Substitutions in an antibody Fv against a stress-response A/B barrel protein

The target is a stress-response A/B barrel domain-containing protein from Actinomycetospora.

Target sequence (residues written without a prefix): MAVTHVVTFSWVEGTSAATVEGILANLQEWIDRKEGLEGLTAWQAGPDLGVNEGNASFAVSASFTDRDAYLRYRDHPEHKKIIAEQIAPLIAARSAVQFEH

Starting Fv (heavy chain H: and light chain L:, each numbered sequentially): VH: DVQLQESGPSLVKPSQTLSLTCSVTGDDDTDLAWSWIRKFPGNRLEYMGYVFLYDITFYNPSLKSRISITRDTSKNQYYLDLNSVTTEDTATYYCANNLDVYWGQGTLVTVSA VL: DIVLTQSPATLSVTPGNSVSLSCRASQSIEENLHWYQQKSHESPRLLIKYASKQNSGIPSRFSGSGSGTDFTLSINSVETEDFGMYFCQQQLSAPFTFGGGTKLEIK

Predicted starting complex, target first:
């Protein structure tokens, strides 16, 4: 069963667009290396468009051939490093779901 | 309103492990990371590290071989372990939420023979 | 590690006068600079976040400015309750380092 992971973030007040762009660039660079990411079939991320009230600030959507591919992505050392060093300190809110399709 | 309170021993002998607990009350489940910071004699502050969701941690490289930060969500507590302490680890230890908006009262830990 | 250098180390002021405290970063941290006050026997109190944004409940006499590497905390008309230590902290890149502090004391 294919798996899709969706996560949304709301950044802490005052987080600059330049900081968010830097985080996105680091995530994209990691994804583009494709090391240890077997079964990743799609990956997209970006800031919210700002056209609806109540939305989160940023989202990642990623798809995988199976649950094990998602777990390799989740537990990937570079993923954890980016989260611990750059993302976690700036998150005011987070919501996530993984589903089969 | 989030409230944080540190607890643990005030005196630890050299080479032992310093273990502290941070108890959190009033949390509305929006806090995602839990930090430890210490203040040395002479007013120097050092960010020690934090624990995030899924037990993802960041540790200050100056402490990485000695520090462990863990969390028990069922008790709404998180913990600091600092191994192999010396007198240079004497400091006031604070727990804080990840943006340092809310700090505990601080606990002085003295490392002395 | 990003190094933050605060100056002066000690600042003596008569209440009612205005002061400025400096924090300089070893590399650009954009606006990711926060200011804390710590009075004797108290926990640090967040005053200014992201260089210039007052935290909730902070008196308007506290203001912050700067970006990149050079930052200033200004206290307009210092009150006796303002004496204590002031620290800057960067939160762009872990470890989130602190400056060495400025002691604000009565002249």
């Amino acid at each position: 069963m294919a798996v899709t992971h969706v996560v949304t973030f709301s950044w802490v007040e005052g987080t600059s667009a330049a900081t968010v762009e830097g985080i996105l660039a680091n995530l994209q660079e990691w994804i583009d290396r494709k090391e240890g990411l077997e079964g990743l079939t799609a990956w997209q991320a970006g800031p919210d468009l700002g056209v609806n009230e109540g939305n989160a600030s940023f989202a990642v959507s990623a798809s995988f051939t199976d649950r094990d591919a998602y777990l390799r992505y989740r537990d990937h050392p570079e993923h954890k490093k980016i989260i611990a060093e750059q993302i976690a300190p700036l998150i005011a809110a987070r919501s996530a779901v993984q589903f089969e399709h | 309103d989030v409230q944080l309170q540190e607890s643990g021993p005030s005196l630890v002998k050299p080479s032992q492990t310093l273990s502290l607990t941070c108890s959190v009350t009033g949390d509305d489940d929006t806090d995602l990371a839990w930090s430890w910071i210490r203040k040395f004699p002479g007013n120097r502050l050092e960010y020690m590290g934090y624990v995030f969701l899924y037990d993802i941690t960041f540790y200050n490289p100056s402490l990485k071989s000695r520090i462990s930060i863990t969390r028990d969500t069922s008790k709404n507590q998180y913990y600091l372990d600092l191994n192999s302490v010396t007198t240079e680890d004497t400091a006031t230890y604070y727990c804080a939420n990840n943006l340092d908006v809310y700090w505990g009262q601080g606990t002085l830990v003295t490392v002395s023979a | 590690d990003i190094v933050l250098t605060q100056s002066p180390a000690t600042l003596s002021v008569t209440p009612g006068n205005s002061v400025s405290l400096s924090c300089r970063a070893s590399q650009s941290i954009e606006e990711n600079l926060h200011w804390y006050q710590q009075k004797s026997h108290e926990s640090p109190r967040l005053l200014i976040k992201y260089a210039s944004k007052q935290n909730s409940g902070i008196p308007s006499r506290f203001s912050g400015s700067g970006s990149g590497t050079d930052f200033t905390l200004s206290i307009n008309s210092v009150e006796t309750e303002d004496f204590g230590m002031y620290f800057c902290q960067q939160q762009l890149s872990a470890p989130f380092t602190f400056g060495g502090g400025t002691k604000l004391e009565i002249k």

None of these binders has been made or tested, and all structures and binding effects are computed.

Round 1 is L:F96L, in CDR-L3, where L:Phe96 rests against the target's Pro89. Does this substitution make a better binder?

Prediction: Yes, it does, and the variant becomes the parent sequence. Leucine keeps the Pro89 contact, L:Gln91 gains a hydrogen bond to the Pro89 backbone, and H:Tyr54 gains one to Arg94, although contacts with Lys80 and Ala84 thin out. A smaller hydrophobic side chain may let the neighbouring loops settle better.

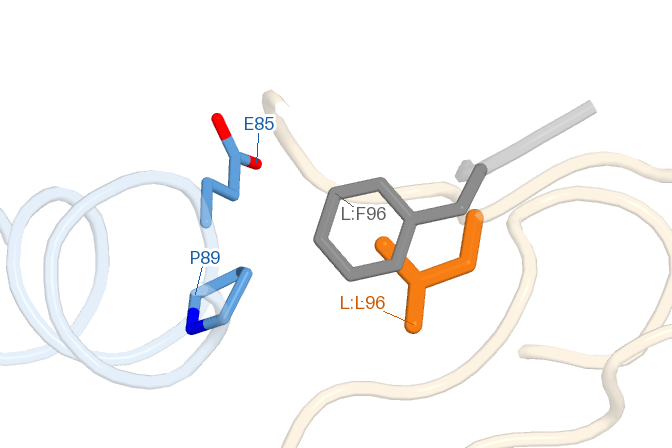
L:F96L beside Glu85 and Pro89, with the old side chain gray, the new one orange and target residues blue. The close-ups each come from a single predicted structure, whose polar contacts are dashed; the discussion ignores those that don't recur across predictions.

Round 2 is L:L96Y, replacing the leucine that now meets Pro89. Does this variant represent an improvement in binding?

Prediction: No, a large regression. Tyrosine still reaches Pro89, but the L:Gln91 hydrogen bond disappears, as does the contact of H:Phe58 with Glu85. The site probably has too little room for an aromatic ring, especially one bearing a hydroxyl.

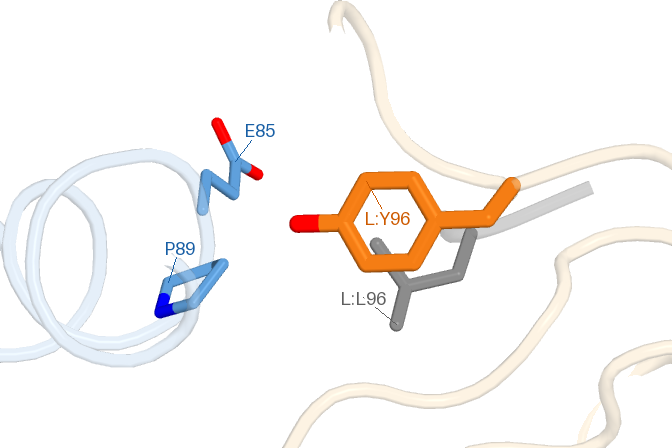
L:L96Y with Glu85 and Pro89.

Round 3 is L:E30H + L:L92Y. In CDR-L1, L:Glu30 hydrogen-bonds to Ser16 and Thr19, while L:Leu92 in CDR-L3 only brushes the target. Is this variant worth pursuing?

Prediction: No, it binds worse. Tyrosine lies against Thr19, but histidine makes neither hydrogen bond. Losing a carboxylate well suited to two hydroxyl-bearing residues is a plausible cause, though the substitutions are not separated.

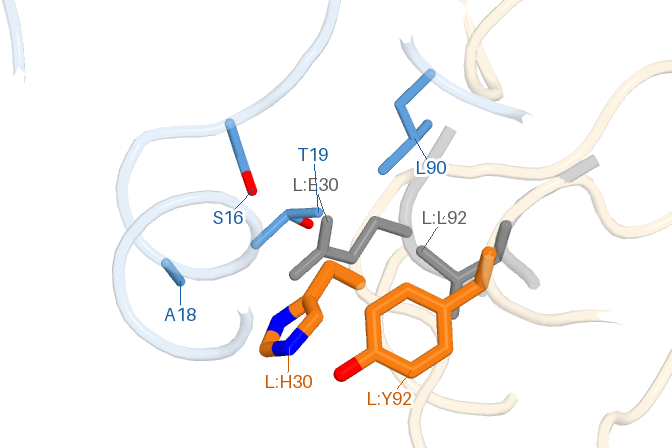
L:E30H + L:L92Y with Ser16, Ala18, Thr19 and Leu90.

Round 4 is H:Y50P, in CDR-H2. H:Tyr50 hydrogen-bonds to the Ala84 backbone and leans on Ala88. If we introduced proline, should we expect the binder to improve?

Prediction: No, expect a steep decline. The variant cannot be placed reliably on the target. Proline lacks both the aromatic ring and the hydroxyl, and may also distort the binder's backbone.

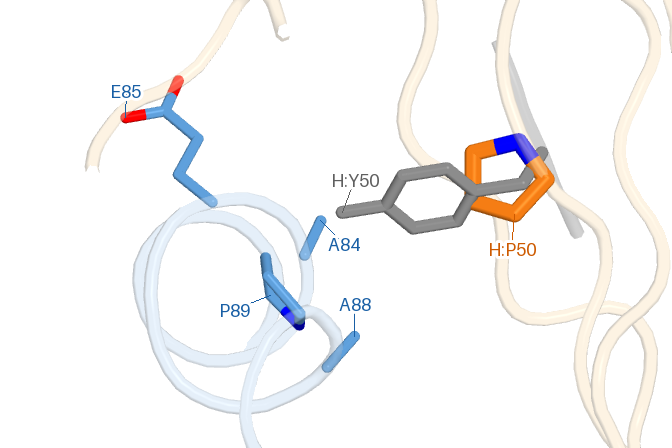
H:Y50P laid onto the parent's pose, with Ala84, Glu85, Ala88 and Pro89.

Round 5 is H:F52Y, in CDR-H2, where H:Phe52 sits against Ile83, Ala88 and Ile91. Does it disrupt association with the target?

Prediction: No, association is essentially unaffected, and the parent sequence stays. Tyrosine keeps Ile83 and Ala88 but loses Ile91. The ring seems to be what suits this hydrophobic patch, with the hydroxyl adding little.

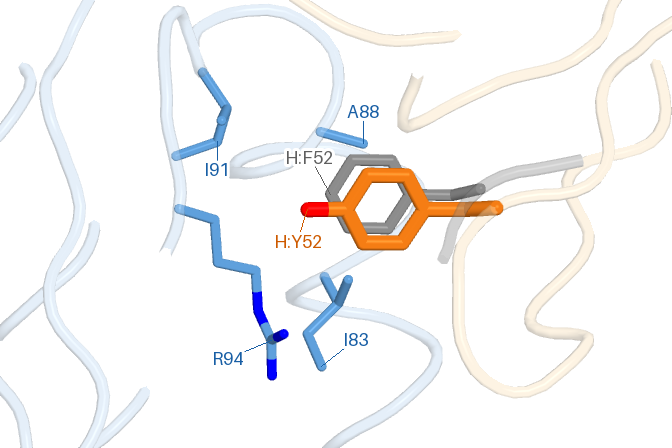
H:F52Y with Ile83, Ala88, Ile91 and Arg94.

Round 6 is H:L99Q + L:S93M. H:Leu99 in CDR-H3 contacts Pro89, and L:Ser93 in CDR-L3 grazes Glu85 and Pro89. Does the pair make a better binder?

Prediction: Yes, it does, and both substitutions are carried forward. Glutamine hydrogen-bonds to the Ile91 backbone, while methionine remains as peripheral as serine. An amide satisfying an exposed loop backbone could explain the gain, but neither change is tried alone.

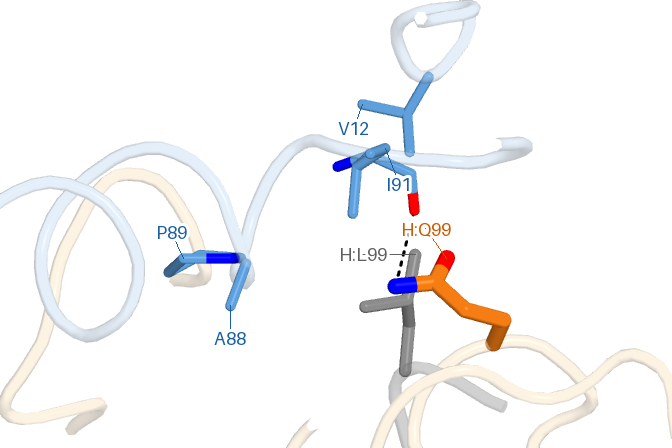
H:L99Q with Val12, Ala88, Pro89 and Ile91.

Round 7 is L:Y50R + L:L96F. L:Tyr50 in CDR-L2 covers Val12, and L:Leu96 meets Pro89. Does this variant represent an improvement?

Prediction: No, a severe regression. Both new residues keep those partners, but heavy-chain contacts with Glu85, Ala93 and Arg94 are lost. Restoring phenylalanine undoes round 1 and likely contributes, and a charged arginine may also be a poor cover for valine.

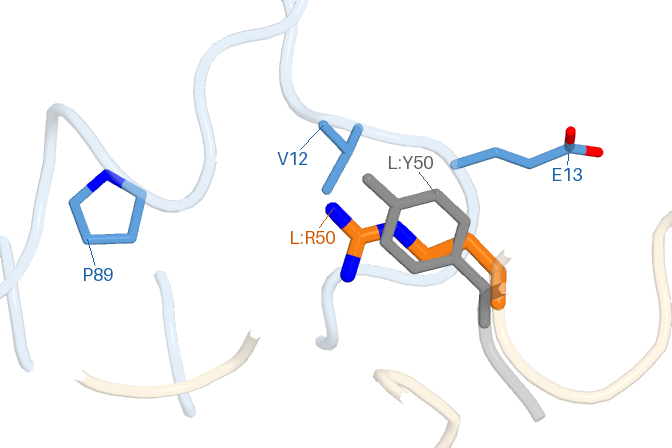
L:Y50R with Val12, Glu13 and Pro89.

Round 8 is H:F58W, in CDR-H2, where H:Phe58 lies against the helix residue Glu85. Is this variant worth pursuing?

Prediction: Not for binding, which is about the same. Tryptophan only skims Ala84 and Glu85, and the salt bridge from L:Lys53 to Glu13 is lost. The larger ring apparently finds nothing extra to grip.

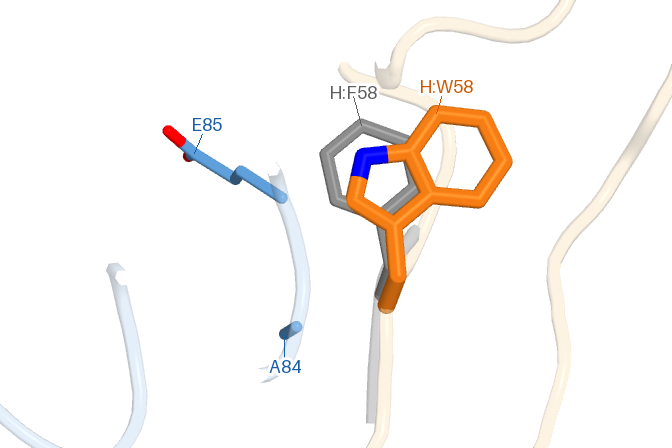
H:F58W with Ala84 and Glu85.

Round 9 is H:F58A + L:L92F. H:Phe58 contacts Glu85, and L:Leu92 now touches Leu90. If we introduced both, should we expect improvement?

Prediction: Yes, improvement is expected, and this becomes the parent sequence. Alanine fits against Ala84 and phenylalanine against Thr19. L:Glu30 gains a hydrogen bond to the Ser16 backbone, while L:Gln91 loses its bond to Pro89. Less bulk beside the helix may allow a closer fit, but this round cannot divide the credit.

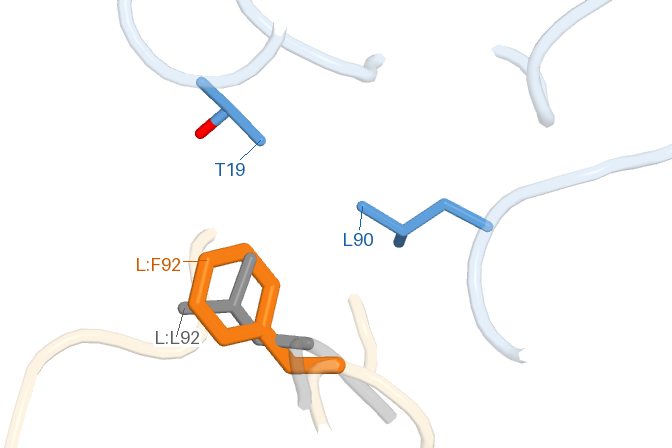
L:L92F with Thr19 and Leu90.

Round 10 is L:Q91L, in CDR-L3, where L:Gln91 rests on Pro89. Does it disrupt association?

Prediction: No, association hardly changes, and glutamine is kept. Leucine makes only glancing contact with Pro89 and Leu90. With its hydrogen bond already gone, glutamine probably has little to lose.

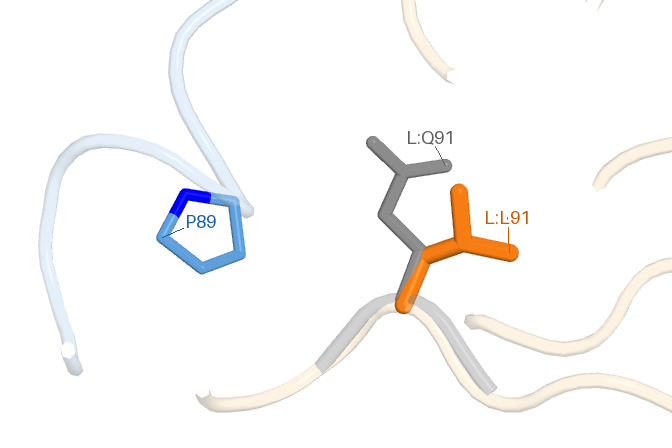
L:Q91L with Pro89.

Round 11 is H:I56A, in CDR-H2. H:Ile56 contacts Lys80, Ile83 and Ala84 along one helix. Does this substitution make a better binder?

Prediction: Yes, it does, and it enters the parent sequence. Alanine still meets Lys80 and Ile83, while H:Tyr54 trades its packing against Arg94 for His79 and Ile83. Removing the branched side chain seems to give that tyrosine room to reach the helix.

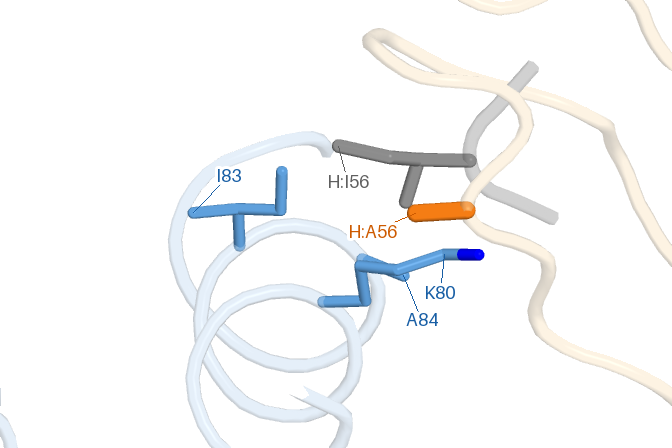
H:I56A with Lys80, Ile83 and Ala84.

Round 12 is H:A56W + L:Q91L. H:Ala56 sits against Lys80 and Ile83, and L:Gln91 now just brushes Pro89 and Leu90. Does this variant represent an improvement?

Prediction: No, a large regression. Leucine stays marginal. Tryptophan adds a contact with Arg74, but H:Tyr54 loses His79 and Ile83. Since L:Q91L alone was neutral on the previous parent, crowding by tryptophan is the likelier cause.

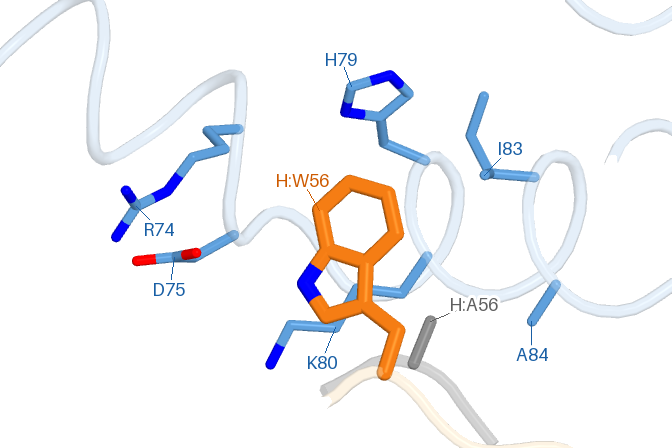
H:A56W with Arg74, Asp75, His79, Lys80, Ile83 and Ala84.

Round 13 is H:Y50E + H:T57L, both in CDR-H2. H:Tyr50 engages the Ala84 backbone and Ala88, whereas H:Thr57 scarcely reaches Ala84. Is this variant worth pursuing?

Prediction: No, it binds far worse, and no dependable binding pose emerges. Glutamate can neither replace the ring nor donate a hydrogen bond to a backbone carbonyl. That fits round 4, although leucine may share the blame.

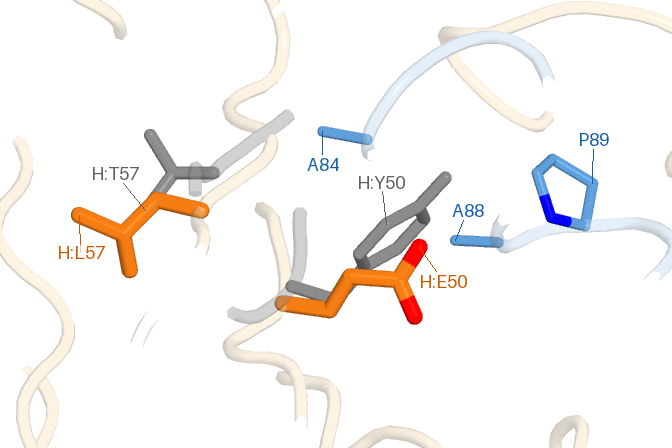
H:Y50E + H:T57L laid onto the parent's pose, with Ala84, Ala88 and Pro89.

Round 14 is H:Y50G + H:A56W. H:Tyr50 holds Ala84 and Ala88, and H:Ala56 meets Lys80 and Ile83. If we introduced both, should we expect improvement?

Prediction: No, expect a sharp decline. The binder shifts, glycine makes no lasting contact, and tryptophan keeps only Ile83. H:Tyr54 loses Arg74, His79 and Ile83. The pair probably removes an anchor while crowding the helix.

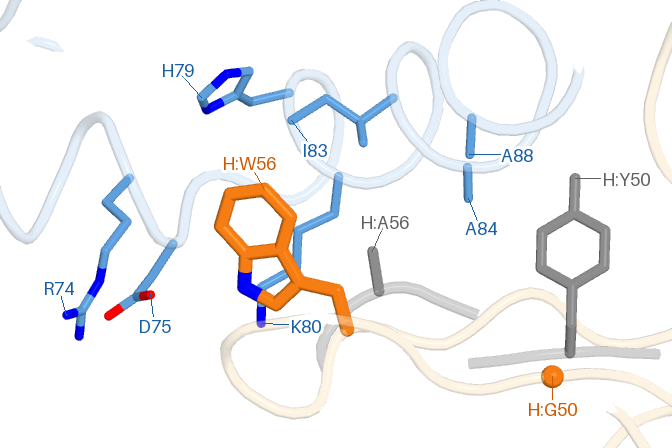
H:Y50G + H:A56W with Arg74, Asp75, His79, Lys80, Ile83, Ala84 and Ala88.

Round 15 is H:D29F + H:Y54K. H:Asp29 in CDR-H1 has no consistent target partner, while H:Tyr54 in CDR-H2 contacts Arg74, His79 and Ile83 and hydrogen-bonds to Arg94. Does the pair disrupt association?

Prediction: Yes, severely. The binder adopts a different pose, in which neither new residue holds on to the target. Lysine likely suits this site poorly, bringing positive charge near two arginines in place of a ring, though an effect from H:Phe29 cannot be excluded.

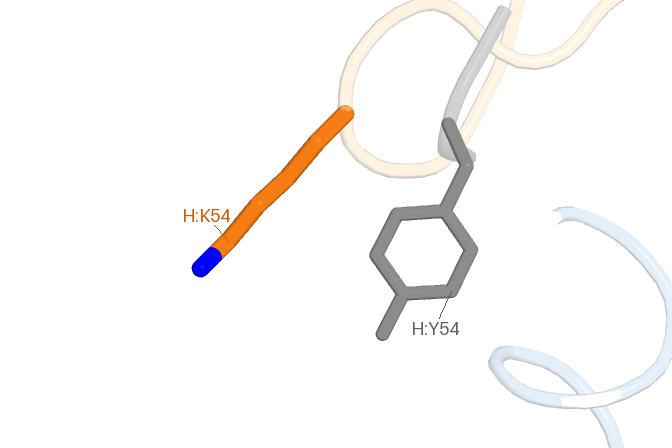
H:Y54K, with the parent binder laid onto the new pose and no target residue close enough to draw.

Round 16 is L:F92L, where L:Phe92 lies against Thr19. Does restoring leucine make a better binder?

Prediction: No, it is little different, so phenylalanine stays. Leucine grazes Thr19, Pro89 and Leu90. L:Gln91 regains its hydrogen bond to Pro89 as H:Gln99 loses its bond to Ile91, perhaps an even trade. This suggests that H:F58A supplied more of the gain in round 9.

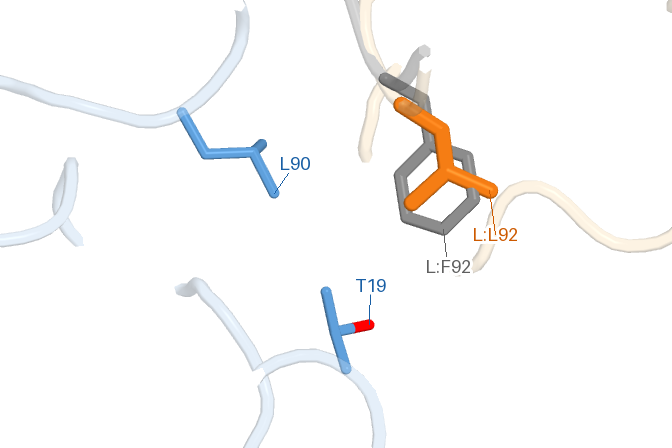
L:F92L with Thr19 and Leu90.

Round 17 is H:Y54F + H:A58M. H:Tyr54 contacts Arg74, His79 and Ile83 and hydrogen-bonds to Arg94, and H:Ala58 touches Ala84. Does this variant represent an improvement?

Prediction: No; binding is neither clearly better nor worse, and the parent sequence stays. Phenylalanine keeps the packing without the hydrogen bond, and methionine only skims Ala84 and Glu85. L:Ala94 loses a backbone hydrogen bond with Glu85, while L:Gln91 gains one to Pro89. The ring at H:54 appears more important than its hydroxyl, though compensation is possible.

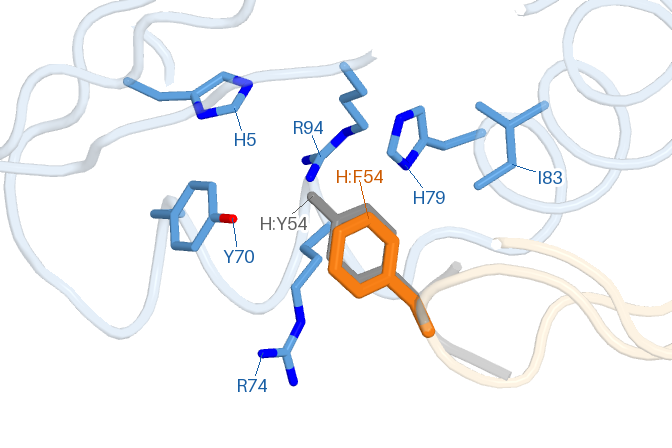
H:Y54F with His5, Tyr70, Arg74, His79, Ile83 and Arg94.

The best design overall comes from round 11 and carries H:I56A + H:F58A + H:L99Q + L:L92F + L:S93M + L:F96L. It is predicted to bind far better than the starting Fv, with a confidently modelled interface.

Final Fv: VH: DVQLQESGPSLVKPSQTLSLTCSVTGDDDTDLAWSWIRKFPGNRLEYMGYVFLYDATAYNPSLKSRISITRDTSKNQYYLDLNSVTTEDTATYYCANNQDVYWGQGTLVTVSA VL: DIVLTQSPATLSVTPGNSVSLSCRASQSIEENLHWYQQKSHESPRLLIKYASKQNSGIPSRFSGSGSGTDFTLSINSVETEDFGMYFCQQQFMAPLTFGGGTKLEIK

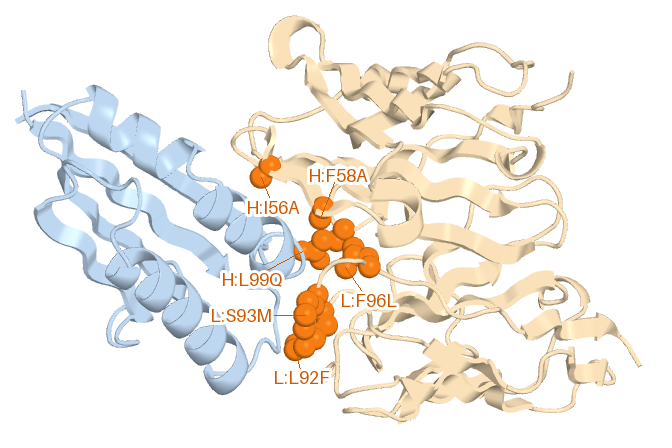
The final complex, with the target pale blue, the binder pale orange and side chains that differ from the start as orange spheres.

What does this target want from a binder? The predictions favor an aromatic CDR-H2 against the helix around Ile83 and the loop that follows it. That means tyrosine at H:50 for the Ala84 backbone and Ala88, and phenylalanine or tyrosine at H:52 and H:54. Beside these rings they favor compact residues: alanine at H:56, leucine at L:96 against Pro89 and, less certainly, alanine at H:58.

The favored design also has polar links from L:Glu30 to Ser16 and Thr19 and from H:Gln99 to the Ile91 backbone. Salt bridges join H:Asp31 to Arg94 and L:Lys53 to Glu13, though neither binder residue is varied. Positions L:91 and L:92 look tolerant.

The predictions argue against replacing H:Tyr50 with proline, glutamate or glycine, and against tryptophan at H:56 or an aromatic at L:96. Lysine at H:54, arginine at L:50 and histidine at L:30 are also suspect, although each appears only alongside another substitution.